Designing an antibody against a gammaproteobacterial regulator

The starting design is an antibody Fv that sits on a regulator protein from Gammaproteobacteria, with both of its chains touching the target. All structures and binding effects described here are computed, and none has been measured.

Target sequence: MKNDIGQRLREERERLGLSQVAMSDIGGVKKLTQLRYEKGDSFPDAAYLSALSRFGLDVQYVVLGIHSPENL

Starting design: VH: QVQLVQSGAEVKKPGASVKVSCKASGYIFLKDHISWVRQAPGQGIEWMGWIILDNGETNYAQKVQGRVTMTTDRSTSTAYMDLRSLRSDDTAVYYCARLGTYPSPSSSSSYRRAVWGQGTTVTVSS VL: DVVMTQSPLSLPVTLGQPASISCRSSQSLVLDDGMIQLNWFQQRPGQSPRRLIYKVSNRDSGVPDRFSGSGSGTDFTLKISRVEAEDVGFYYCMQYQLFTATFGGGTKVEIK

Here is the predicted structure of the unmutated complex.
Amino acid sequence: MKNDIGQRLREERERLGLSQVAMSDIGGVKKLTQLRYEKGDSFPDAAYLSALSRFGLDVQYVVLGIHSPENL
Amino acid sequence: QVQLVQSGAEVKKPGASVKVSCKASGYIFLKDHISWVRQAPGQGIEWMGWIILDNGETNYAQKVQGRVTMTTDRSTSTAYMDLRSLRSDDTAVYYCARLGTYPSPSSSSSYRRAVWGQGTTVTVSS
Amino acid sequence: DVVMTQSPLSLPVTLGQPASISCRSSQSLVLDDGMIQLNWFQQRPGQSPRRLIYKVSNRDSGVPDRFSGSGSGTDFTLKISRVEAEDVGFYYCMQYQLFTATFGGGTKVEIK
């Protein structure tokens, strides 16, 4: 299976305007772990995703590749 | 088109409070940061903070910490900025805006655009 | 805290001539993956600001190609290749890091 989670996590980090170190700090991981997440070498856990969701991360998009509903 | 529509002008006395509304209409991504900024007459732009429409999470600029409260009404896609203990140097045009949104491969062009409300003039005078 | 300094504060230009606006930050804006979150906004007289440029050099939708941005590190430039009457107004750079926005002091562009 292609690992698109890492790529979508990077897309969301760029959308939110975060550095890798800033995102890792919010997610409670080291920068090296953040790099591994974005490469698809390991995957963010629920605690990481929950922390980032507070600041605007679209968890549904990162995990499922489907954007959360939008207000129209 | 995405629009941010703000409430009308306000005239206040020192010591009062003002609450400005910012309604998002059209397509908007609820997880983006909606910033509040202000611009005093003849001056530059001062950032006051942001709020996320979806969950009400806030981040306030240090200079207004303690005097500002930002809130949301998710059901109407509206953000509010409440500034208390008004002083004459709070006289300004207040804007809500989406500032830090960047394009992503899966977003529409309107989703990625910076958007500013039309501004709300708040005048604080004795 | 990041401080953004613009120059010049006032820029009278002749119609059809180029204009160049400088923005300098107190520290490098280059993030750890090379991304630079430096934007340019235009505020025409009596209007709210609009974004012209994001991430240093990318024109926002509907922005004419006479506007271009460049720079890296601490030094950034907005150029208007041929100034038109509609370009009168104030121009601001803005950086965004750690959820905090900082604007430059502004540059007034006017026709002489």
């Amino acid at each position: 299976m292609k690992n698109d989670i890492g790529q979508r996590l990077r897309e969301e980090r760029e959308r939110l305007g975060l550095s890798q170190v800033a995102m890792s700090d919010i997610g409670g991981v080291k920068k090296l772990t953040q790099l591994r997440y974005e490469k698809g070498d390991s995957f963010p856990d629920a605690a990481y995703l929950s922390a980032l969701s507070r600041f605007g991360l679209d968890v549904q998009y990162v995990v499922l590749g489907i954007h959360s509903p939008e207000n129209l | 088109q995405v629009q941010l529509v703000q409430s009308g002008a306000e005239v206040k006395k020192p010591g009062a409070s003002v609450k400005v509304s910012c309604k998002a209409s059209g397509y908007i991504f609820l997880k983006d940061h909606i910033s509040w900024v202000r611009q005093a007459p003849g001056q530059g732009i001062e950032w006051m903070g942001w709020i996320i429409l979806d969950n009400g999470e806030t981040n306030y600029a240090q200079k207004v910490q303690g005097r500002v409260t930002m809130t949301t009404d998710r059901s109407t896609s509206t953000a509010y900025m409440d500034l208390r203990s008004l002083r004459s140097d709070d006289t300004a045009v207040y804007y809500c805006a989406r500032l830090g949104t960047y394009p992503s491969p899966s977003s529409s062009s309107s989703y990625r655009r910076a958007v500013w409300g039309q501004g709300t003039t708040v005048t604080v005078s004795s | 805290d990041v401080v953004m300094t613009q120059s010049p504060l006032s820029l009278p230009v002749t119609l059809g001539q180029p204009a160049s606006i400088s923005c300098r930050s107190s520290q490098s804006l280059v993030l750890d993956d090379g991304m630079i979150q430096l934007n340019w906004f235009q505020q025409r007289p009596g209007q709210s600001p609009r974004r012209l440029i994001y991430k240093v050099s990318n024109r926002d939708s509907g922005v004419p190609d006479r506007f271009s941005g460049s720079g890296s590190g601490t030094d950034f430039t907005l150029k208007i290749s041929r100034v038109e009457a509609e370009d009168v107004g104030f121009y601001y750079c803005m950086q965004y890091q750690l959820f905090t926005a900082t604007f430059g002091g502004g540059t007034k562009v006017e026709i002489k």

H: and L: mark the binder's heavy and light chains, and residues without a prefix belong to the target. Numbering runs sequentially along each chain and follows no antibody scheme.

Heavy-chain CDR-H1 lies along the target's tail at Glu70, Asn71 and Leu72, and reaches Arg15 and Asp58. CDR-H2 meets Arg54 and Phe55. On the light chain, CDR-L1 faces a polar surface that includes Arg13, Glu14, Gln20 and Lys31, while CDR-L3 touches Leu18, Ile26 and Phe55. Each step edits the baseline, meaning the best design so far, and is compared with it.

1. What happens when H:Ser106 goes to Asp and L:Leu31 to Phe? Predicted affinity is higher, and this becomes the baseline. In CDR-L1, the leucine rested on Ser19 alone, whereas the broader ring covers Gly17, Leu18 and Ser19. In CDR-H3, the serine grazed Glu11 and Tyr61, and the aspartate has no lasting contact. The ring's wider coverage is a plausible cause, though the edits are not tested separately.

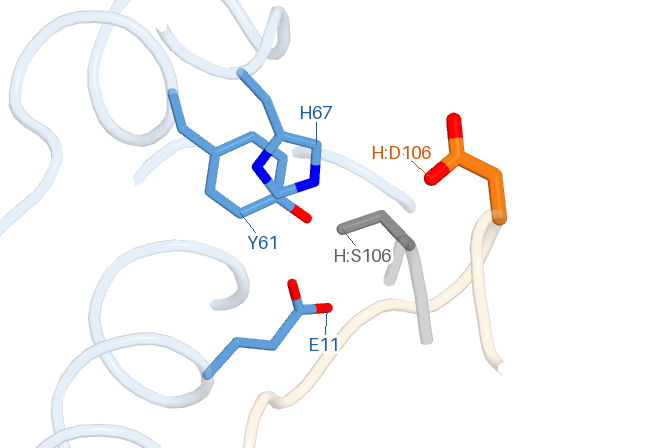
H:Ser106 to Asp near Glu11, Tyr61 and His67, with the old side chain gray, the new one orange and target residues blue. Only one of the repeated predictions is pictured each time, with dashes for its possible hydrogen bonds; a bond that most other predictions lack is treated as absent in the text.

2. How does CDR-H3 take H:Ser104 to Arg with H:Pro105 to Tyr? Computed binding is about the same, so the baseline stands. The arginine turns a faint touch on His67 into packing and a hydrogen bond, but the tyrosine only brushes Glu11, where the proline packed. Gain and loss may cancel.

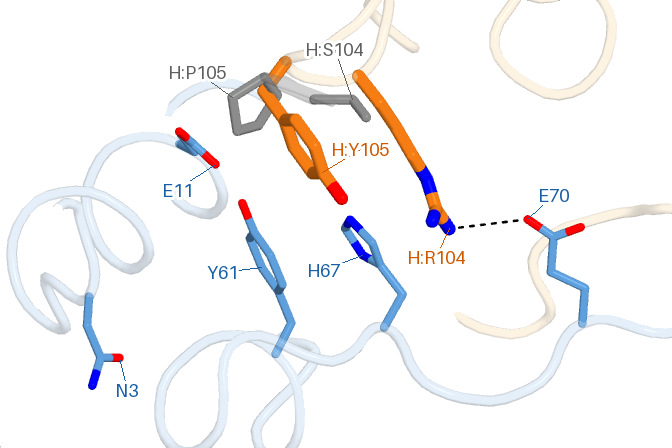
H:Ser104 to Arg and H:Pro105 to Tyr, with Glu11, Tyr61, His67 and Glu70.

3. What does L:Met35 to Lys do in CDR-L1? Predicted affinity is far lower, and the edit is dropped. Methionine lay against Glu14, which might seem to invite a positive charge, but the variant cannot be placed reliably on the target. Nearby Arg10 and Arg13 may make lysine less welcome, though no contacts are available to confirm that.

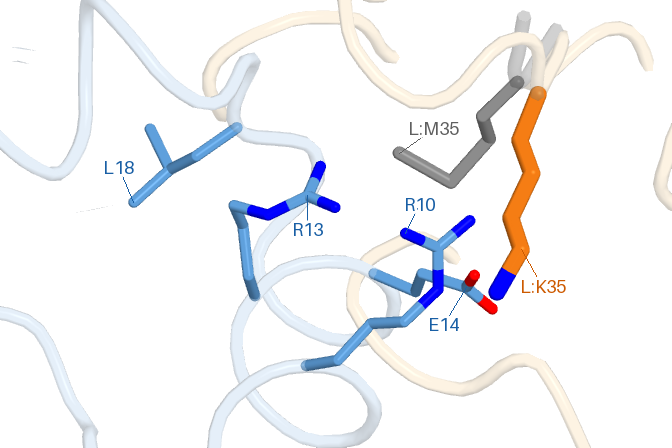
L:Met35 to Lys, laid onto the earlier design's pose, with Arg10, Arg13, Glu14 and Leu18.

4. Where do H:Ile28 to Glu and L:Asp33 to Glu lead? Computed binding goes down sharply, and neither is kept. The isoleucine made a backbone hydrogen bond with Asn71, while the aspartate formed a salt bridge with Arg13 and packed on Gln20. The variant has no trustworthy pose. Glutamate's extra length might misplace the charge at L:33, but either edit could be responsible.

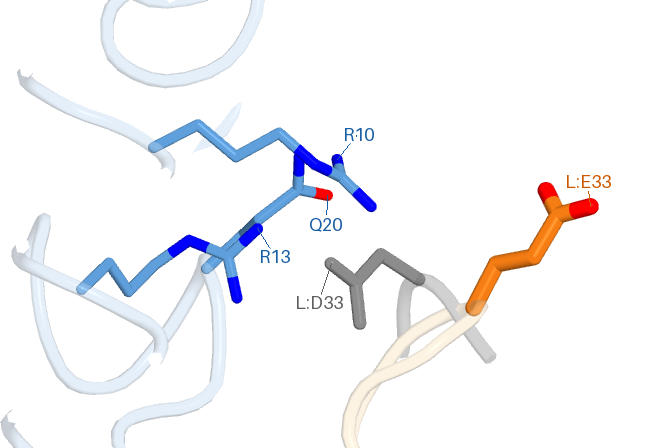
L:Asp33 to Glu, laid onto the earlier design's pose, with Arg10, Arg13 and Gln20.

5. What follows from H:Tyr27 to Gly and H:Thr101 to Ala? Predicted affinity is essentially unchanged, and the baseline stays. Glycine only skims the tail where tyrosine packed on Glu70, and alanine gives up threonine's faint contact with Glu14 and Arg15. H:Tyr102 also leaves Arg15. These contacts apparently contribute little.

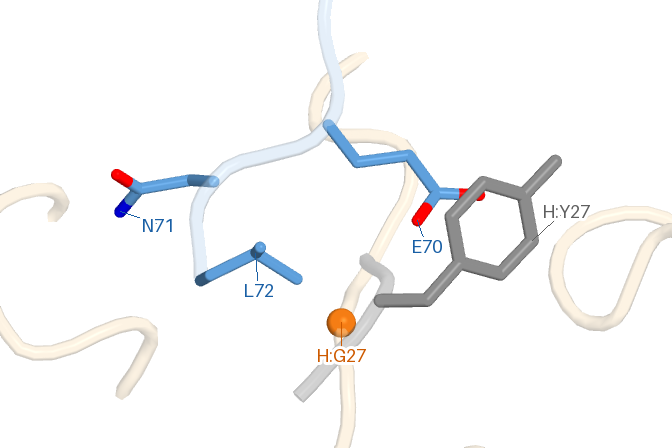
H:Tyr27 to Gly beside Glu70, Asn71 and Leu72.

6. How does the design fare with H:Ser104 to Arg, L:Tyr96 to Trp and L:Leu98 to Asp? Computed binding goes up, and all three enter the baseline. In CDR-L3, tryptophan keeps tyrosine's packing on Gly17 and adds a hydrogen bond to the Leu16 backbone. Where leucine made only glancing contact, aspartate hydrogen-bonds to Ser19's side chain and backbone, pairs backbones with Gly17 and packs on Ala22. The arginine again binds His67, though close to the like charge of Arg15, and H:Tyr27 gains contact with Leu72. Satisfying the target loop's exposed polar groups probably helps, but no edit can take sole credit.

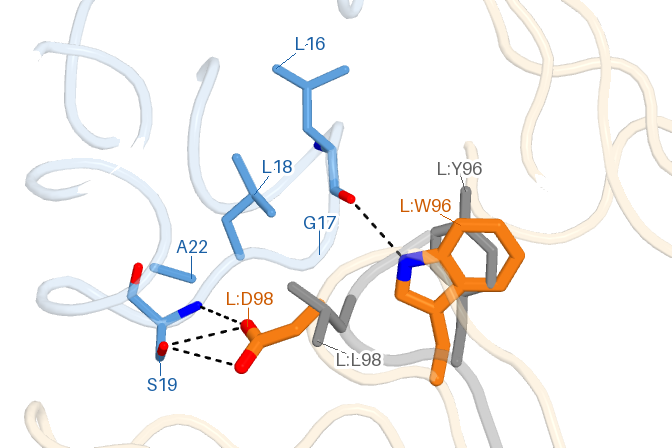
L:Leu98 to Asp and L:Tyr96 to Trp, with Leu16, Gly17, Leu18, Ser19 and Ala22.

7. What about H:Ile28 to Arg with L:Phe99 to Glu? Predicted affinity is much lower, so both are discarded. Phenylalanine packed on Leu18, Ile26 and Phe55, whereas glutamate reaches only Leu18 and brings a charge to a greasy patch. The arginine loses the backbone bond to Asn71, and H:Tyr27 and H:Phe29 lose packing too. L:Asp33 picks up a salt bridge with Arg10, evidently too little to compensate.

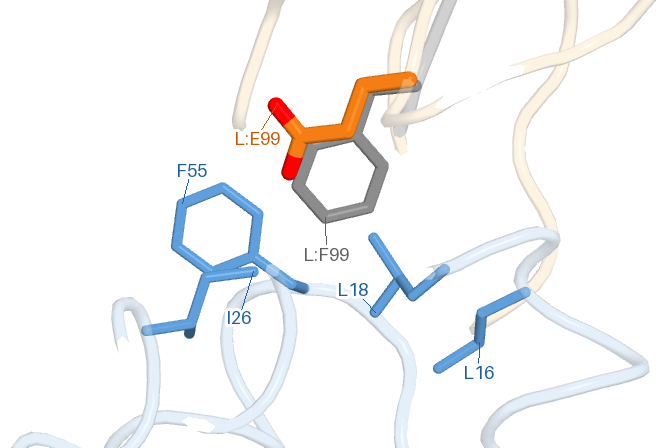
L:Phe99 to Glu, with Leu16, Leu18, Ile26 and Phe55.

8. What comes of H:Asp106 to Val and L:Phe99 to Tyr? Computed binding goes down, and the baseline holds. Tyrosine touches the same hydrophobic residues as phenylalanine, valine loses aspartate's marginal contact with His67, and H:Phe29 comes off Ser68. These small shifts do not clearly explain the drop, although burying a hydroxyl may carry a cost.

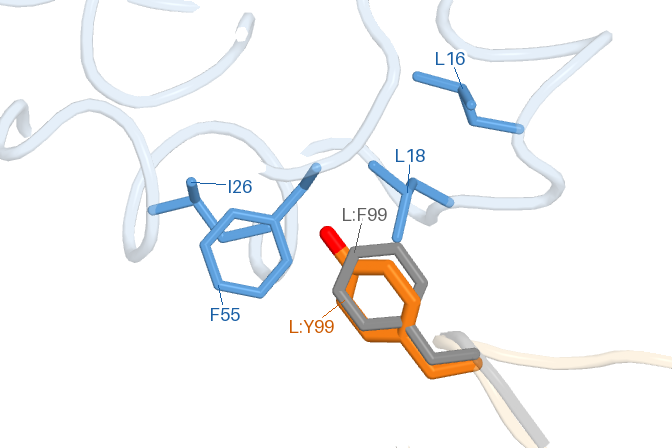
L:Phe99 to Tyr, with Leu16, Leu18, Ile26 and Phe55.

9. What is the effect of H:Gly100 to Asp in CDR-H3? Predicted affinity is lower, so glycine stays. Both residues merely graze Arg15, and the new charge forms no salt bridge. The contacts leave the loss unexplained, but the loop may need glycine's small size or flexibility.

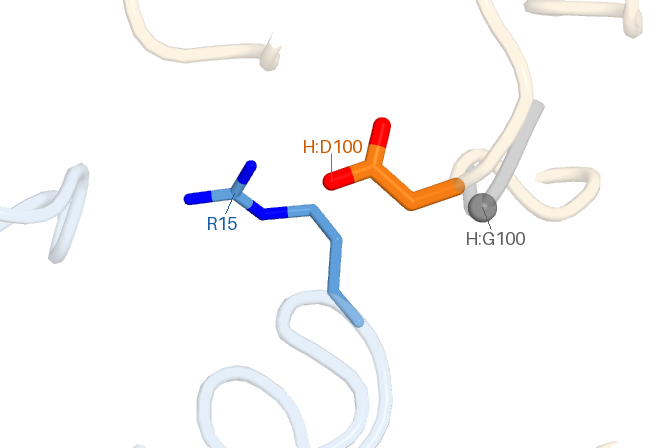
H:Gly100 to Asp beside Arg15.

10. How do H:Leu30 to Asn, L:Asp32 to Glu and L:Met35 to Lys work together? Computed binding falls steeply, and none is carried forward. Lysine does form a salt bridge with Glu14 here, and L:Trp96 gains packing on Leu16. However, glutamate loses aspartate's hydrogen bonds to the Gln20 and Val21 backbone and its salt bridge with Lys31. Asparagine gives up leucine's packing on Asn71, and the bonds from H:Ile28 and H:Ser77 to that residue vanish. The losses seem to outweigh the new charge pair.

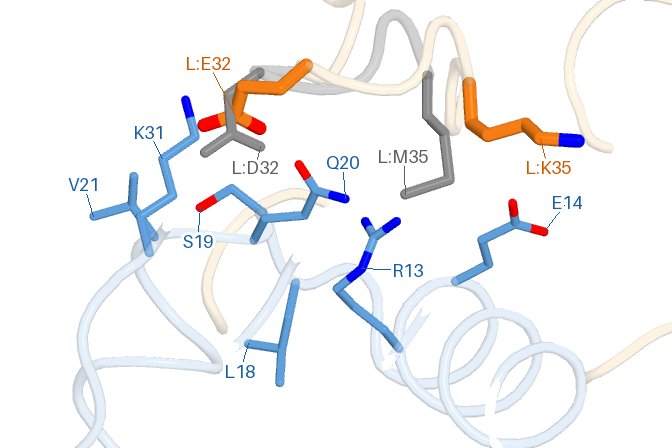
L:Asp32 to Glu and L:Met35 to Lys, with Arg13, Glu14, Gln20, Val21 and Lys31.

11. What if L:Asp33 goes to Tyr? Predicted affinity is far lower, and aspartate is retained. It paired with Arg13 and packed on Gln20, despite lying near the negative Glu38. With tyrosine, no dependable pose emerges. Together with step 4, this suggests a site suited to a short acidic side chain.

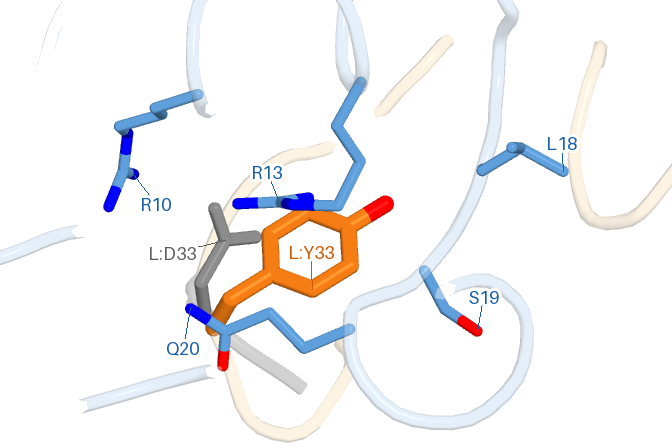
L:Asp33 to Tyr, laid onto the earlier design's pose, with Arg10, Arg13 and Gln20.

12. And L:Met35 to Ser? Computed binding goes down, leaving the baseline as it is. Serine only brushes Arg10 and Glu14, where methionine packed against Glu14. L:Asp32 loses its packing on Ser19, although L:Asp33 gains a salt bridge with Arg10. Since lysine also fared poorly, the position probably favors a side chain that is both long and uncharged.

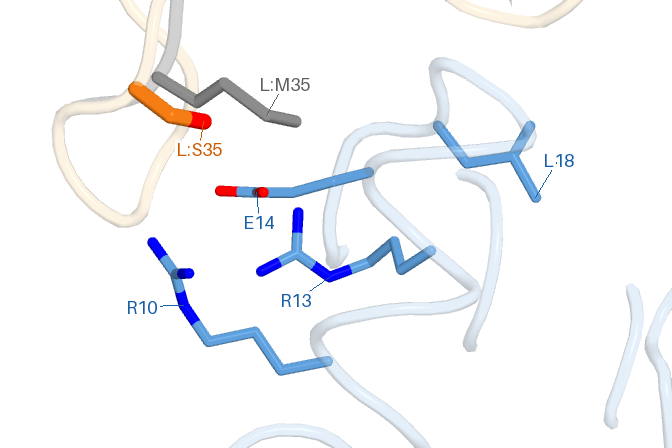
L:Met35 to Ser, with Arg10, Arg13, Glu14 and Leu18.

13. What results from H:Lys31 to Gln with H:Glu57 to Ala? Predicted affinity is lower, and the pair is set aside. Glutamine keeps lysine's contact with Gly56 but not with Asp58, and alanine removes the CDR-H2 salt bridge with Arg54. H:Ile28 and H:Arg112 gain hydrogen bonds to Glu70 and His67 respectively, while H:Ser77 leaves Asn71 and L:Asp98 leaves Ala22. Weaker charge matching is a likely cause, though the share of each edit is unknown.

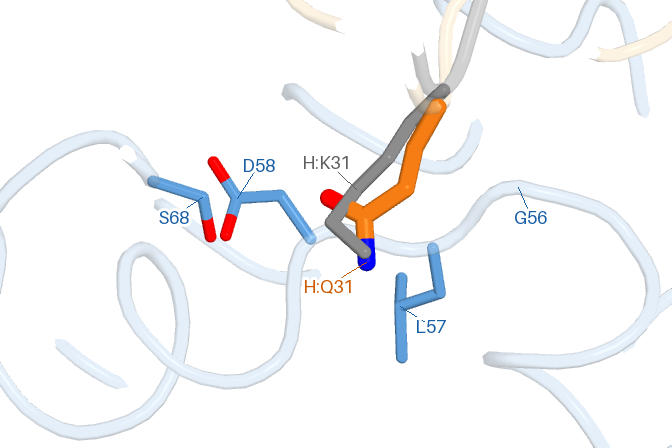
H:Lys31 to Gln, with Gly56, Leu57, Asp58 and Ser68.

14. What does L:Trp96 to Arg bring? Computed binding goes up, making this the new baseline. Arginine gives up the packing on Gly17 but hydrogen-bonds to the backbone of Arg15 as well as Leu16, and H:His33 now packs on Leu16. These residues end a target helix, where exposed carbonyls would be expected to suit a positively charged hydrogen-bond donor.

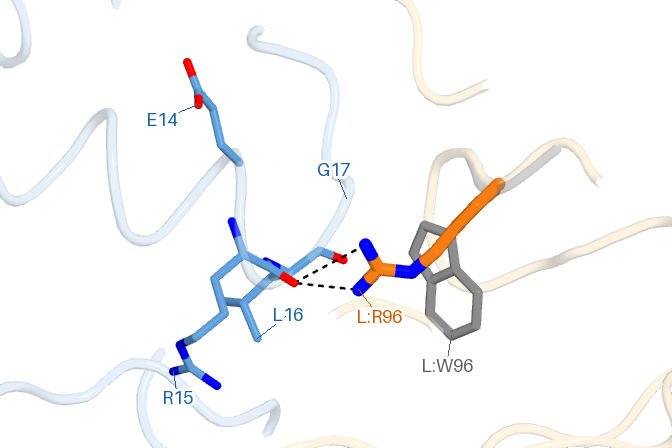
L:Trp96 to Arg, with Glu14, Arg15, Leu16 and Gly17.

15. How does the design respond to H:His33 to Phe and L:Arg96 to Glu? Predicted affinity drops a long way, and the baseline is kept. Phenylalanine still packs on Leu16 but cannot make histidine's hydrogen bond to the Phe55 backbone. Glutamate, unable to donate to carbonyls, has no stable contact. H:Ser77 also loses Asn71, and L:Asp32 loosens from Ser19 and Gln20. Removing either donor could contribute.

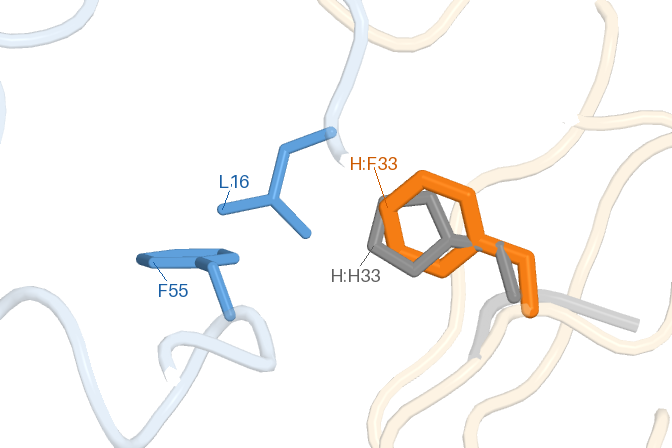
H:His33 to Phe, with Leu16 and Phe55.

The best design overall comes from step 14. It differs from the start at H:Arg104, H:Asp106, L:Phe31, L:Arg96 and L:Asp98, and has a confidently modelled interface and far higher predicted affinity.

Final design: VH: QVQLVQSGAEVKKPGASVKVSCKASGYIFLKDHISWVRQAPGQGIEWMGWIILDNGETNYAQKVQGRVTMTTDRSTSTAYMDLRSLRSDDTAVYYCARLGTYPRPDSSSSYRRAVWGQGTTVTVSS VL: DVVMTQSPLSLPVTLGQPASISCRSSQSLVFDDGMIQLNWFQQRPGQSPRRLIYKVSNRDSGVPDRFSGSGSGTDFTLKISRVEAEDVGFYYCMQRQDFTATFGGGTKVEIK

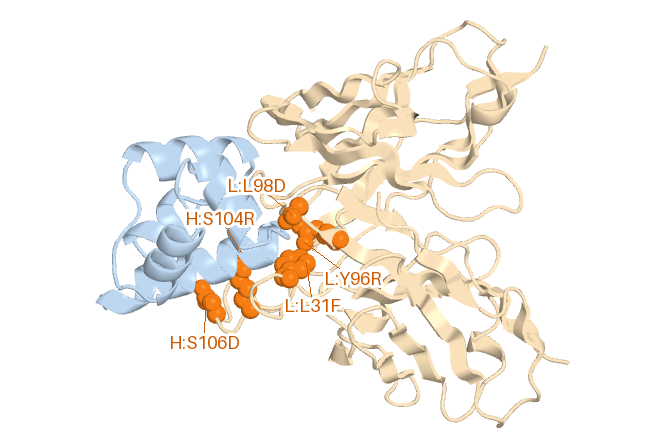
The whole final complex, with the target pale blue, the binder pale orange and side chains that differ from the start as orange spheres.

The predictions favor a binder that closely follows the target from Arg13 to Ala22, especially its exposed backbone. That means a positive donor at L:96 for the Arg15 and Leu16 carbonyls, short acids at L:32 and L:33 toward Lys31 and Arg13, and a long neutral side chain at L:35 against Glu14. Aspartate at L:98 and phenylalanine at L:31 appear to suit the Gly17 to Ser19 loop, while phenylalanine at L:99 covers Leu18, Ile26 and Phe55.

On the heavy chain, the favored designs keep H:Gly100, the H:His33 bond to Phe55, H:Lys31 near Asp58, H:Glu57 paired with Arg54, and the backbone bond from H:Ile28 to Asn71. Apart from H:Gly100, this evidence comes from combined edits and is less certain. The predictions argue against lengthening the CDR-L1 acids, putting polar groups into the hydrophobic patch, removing donors to the target's backbone, or adding a charge merely because an opposite one lies nearby.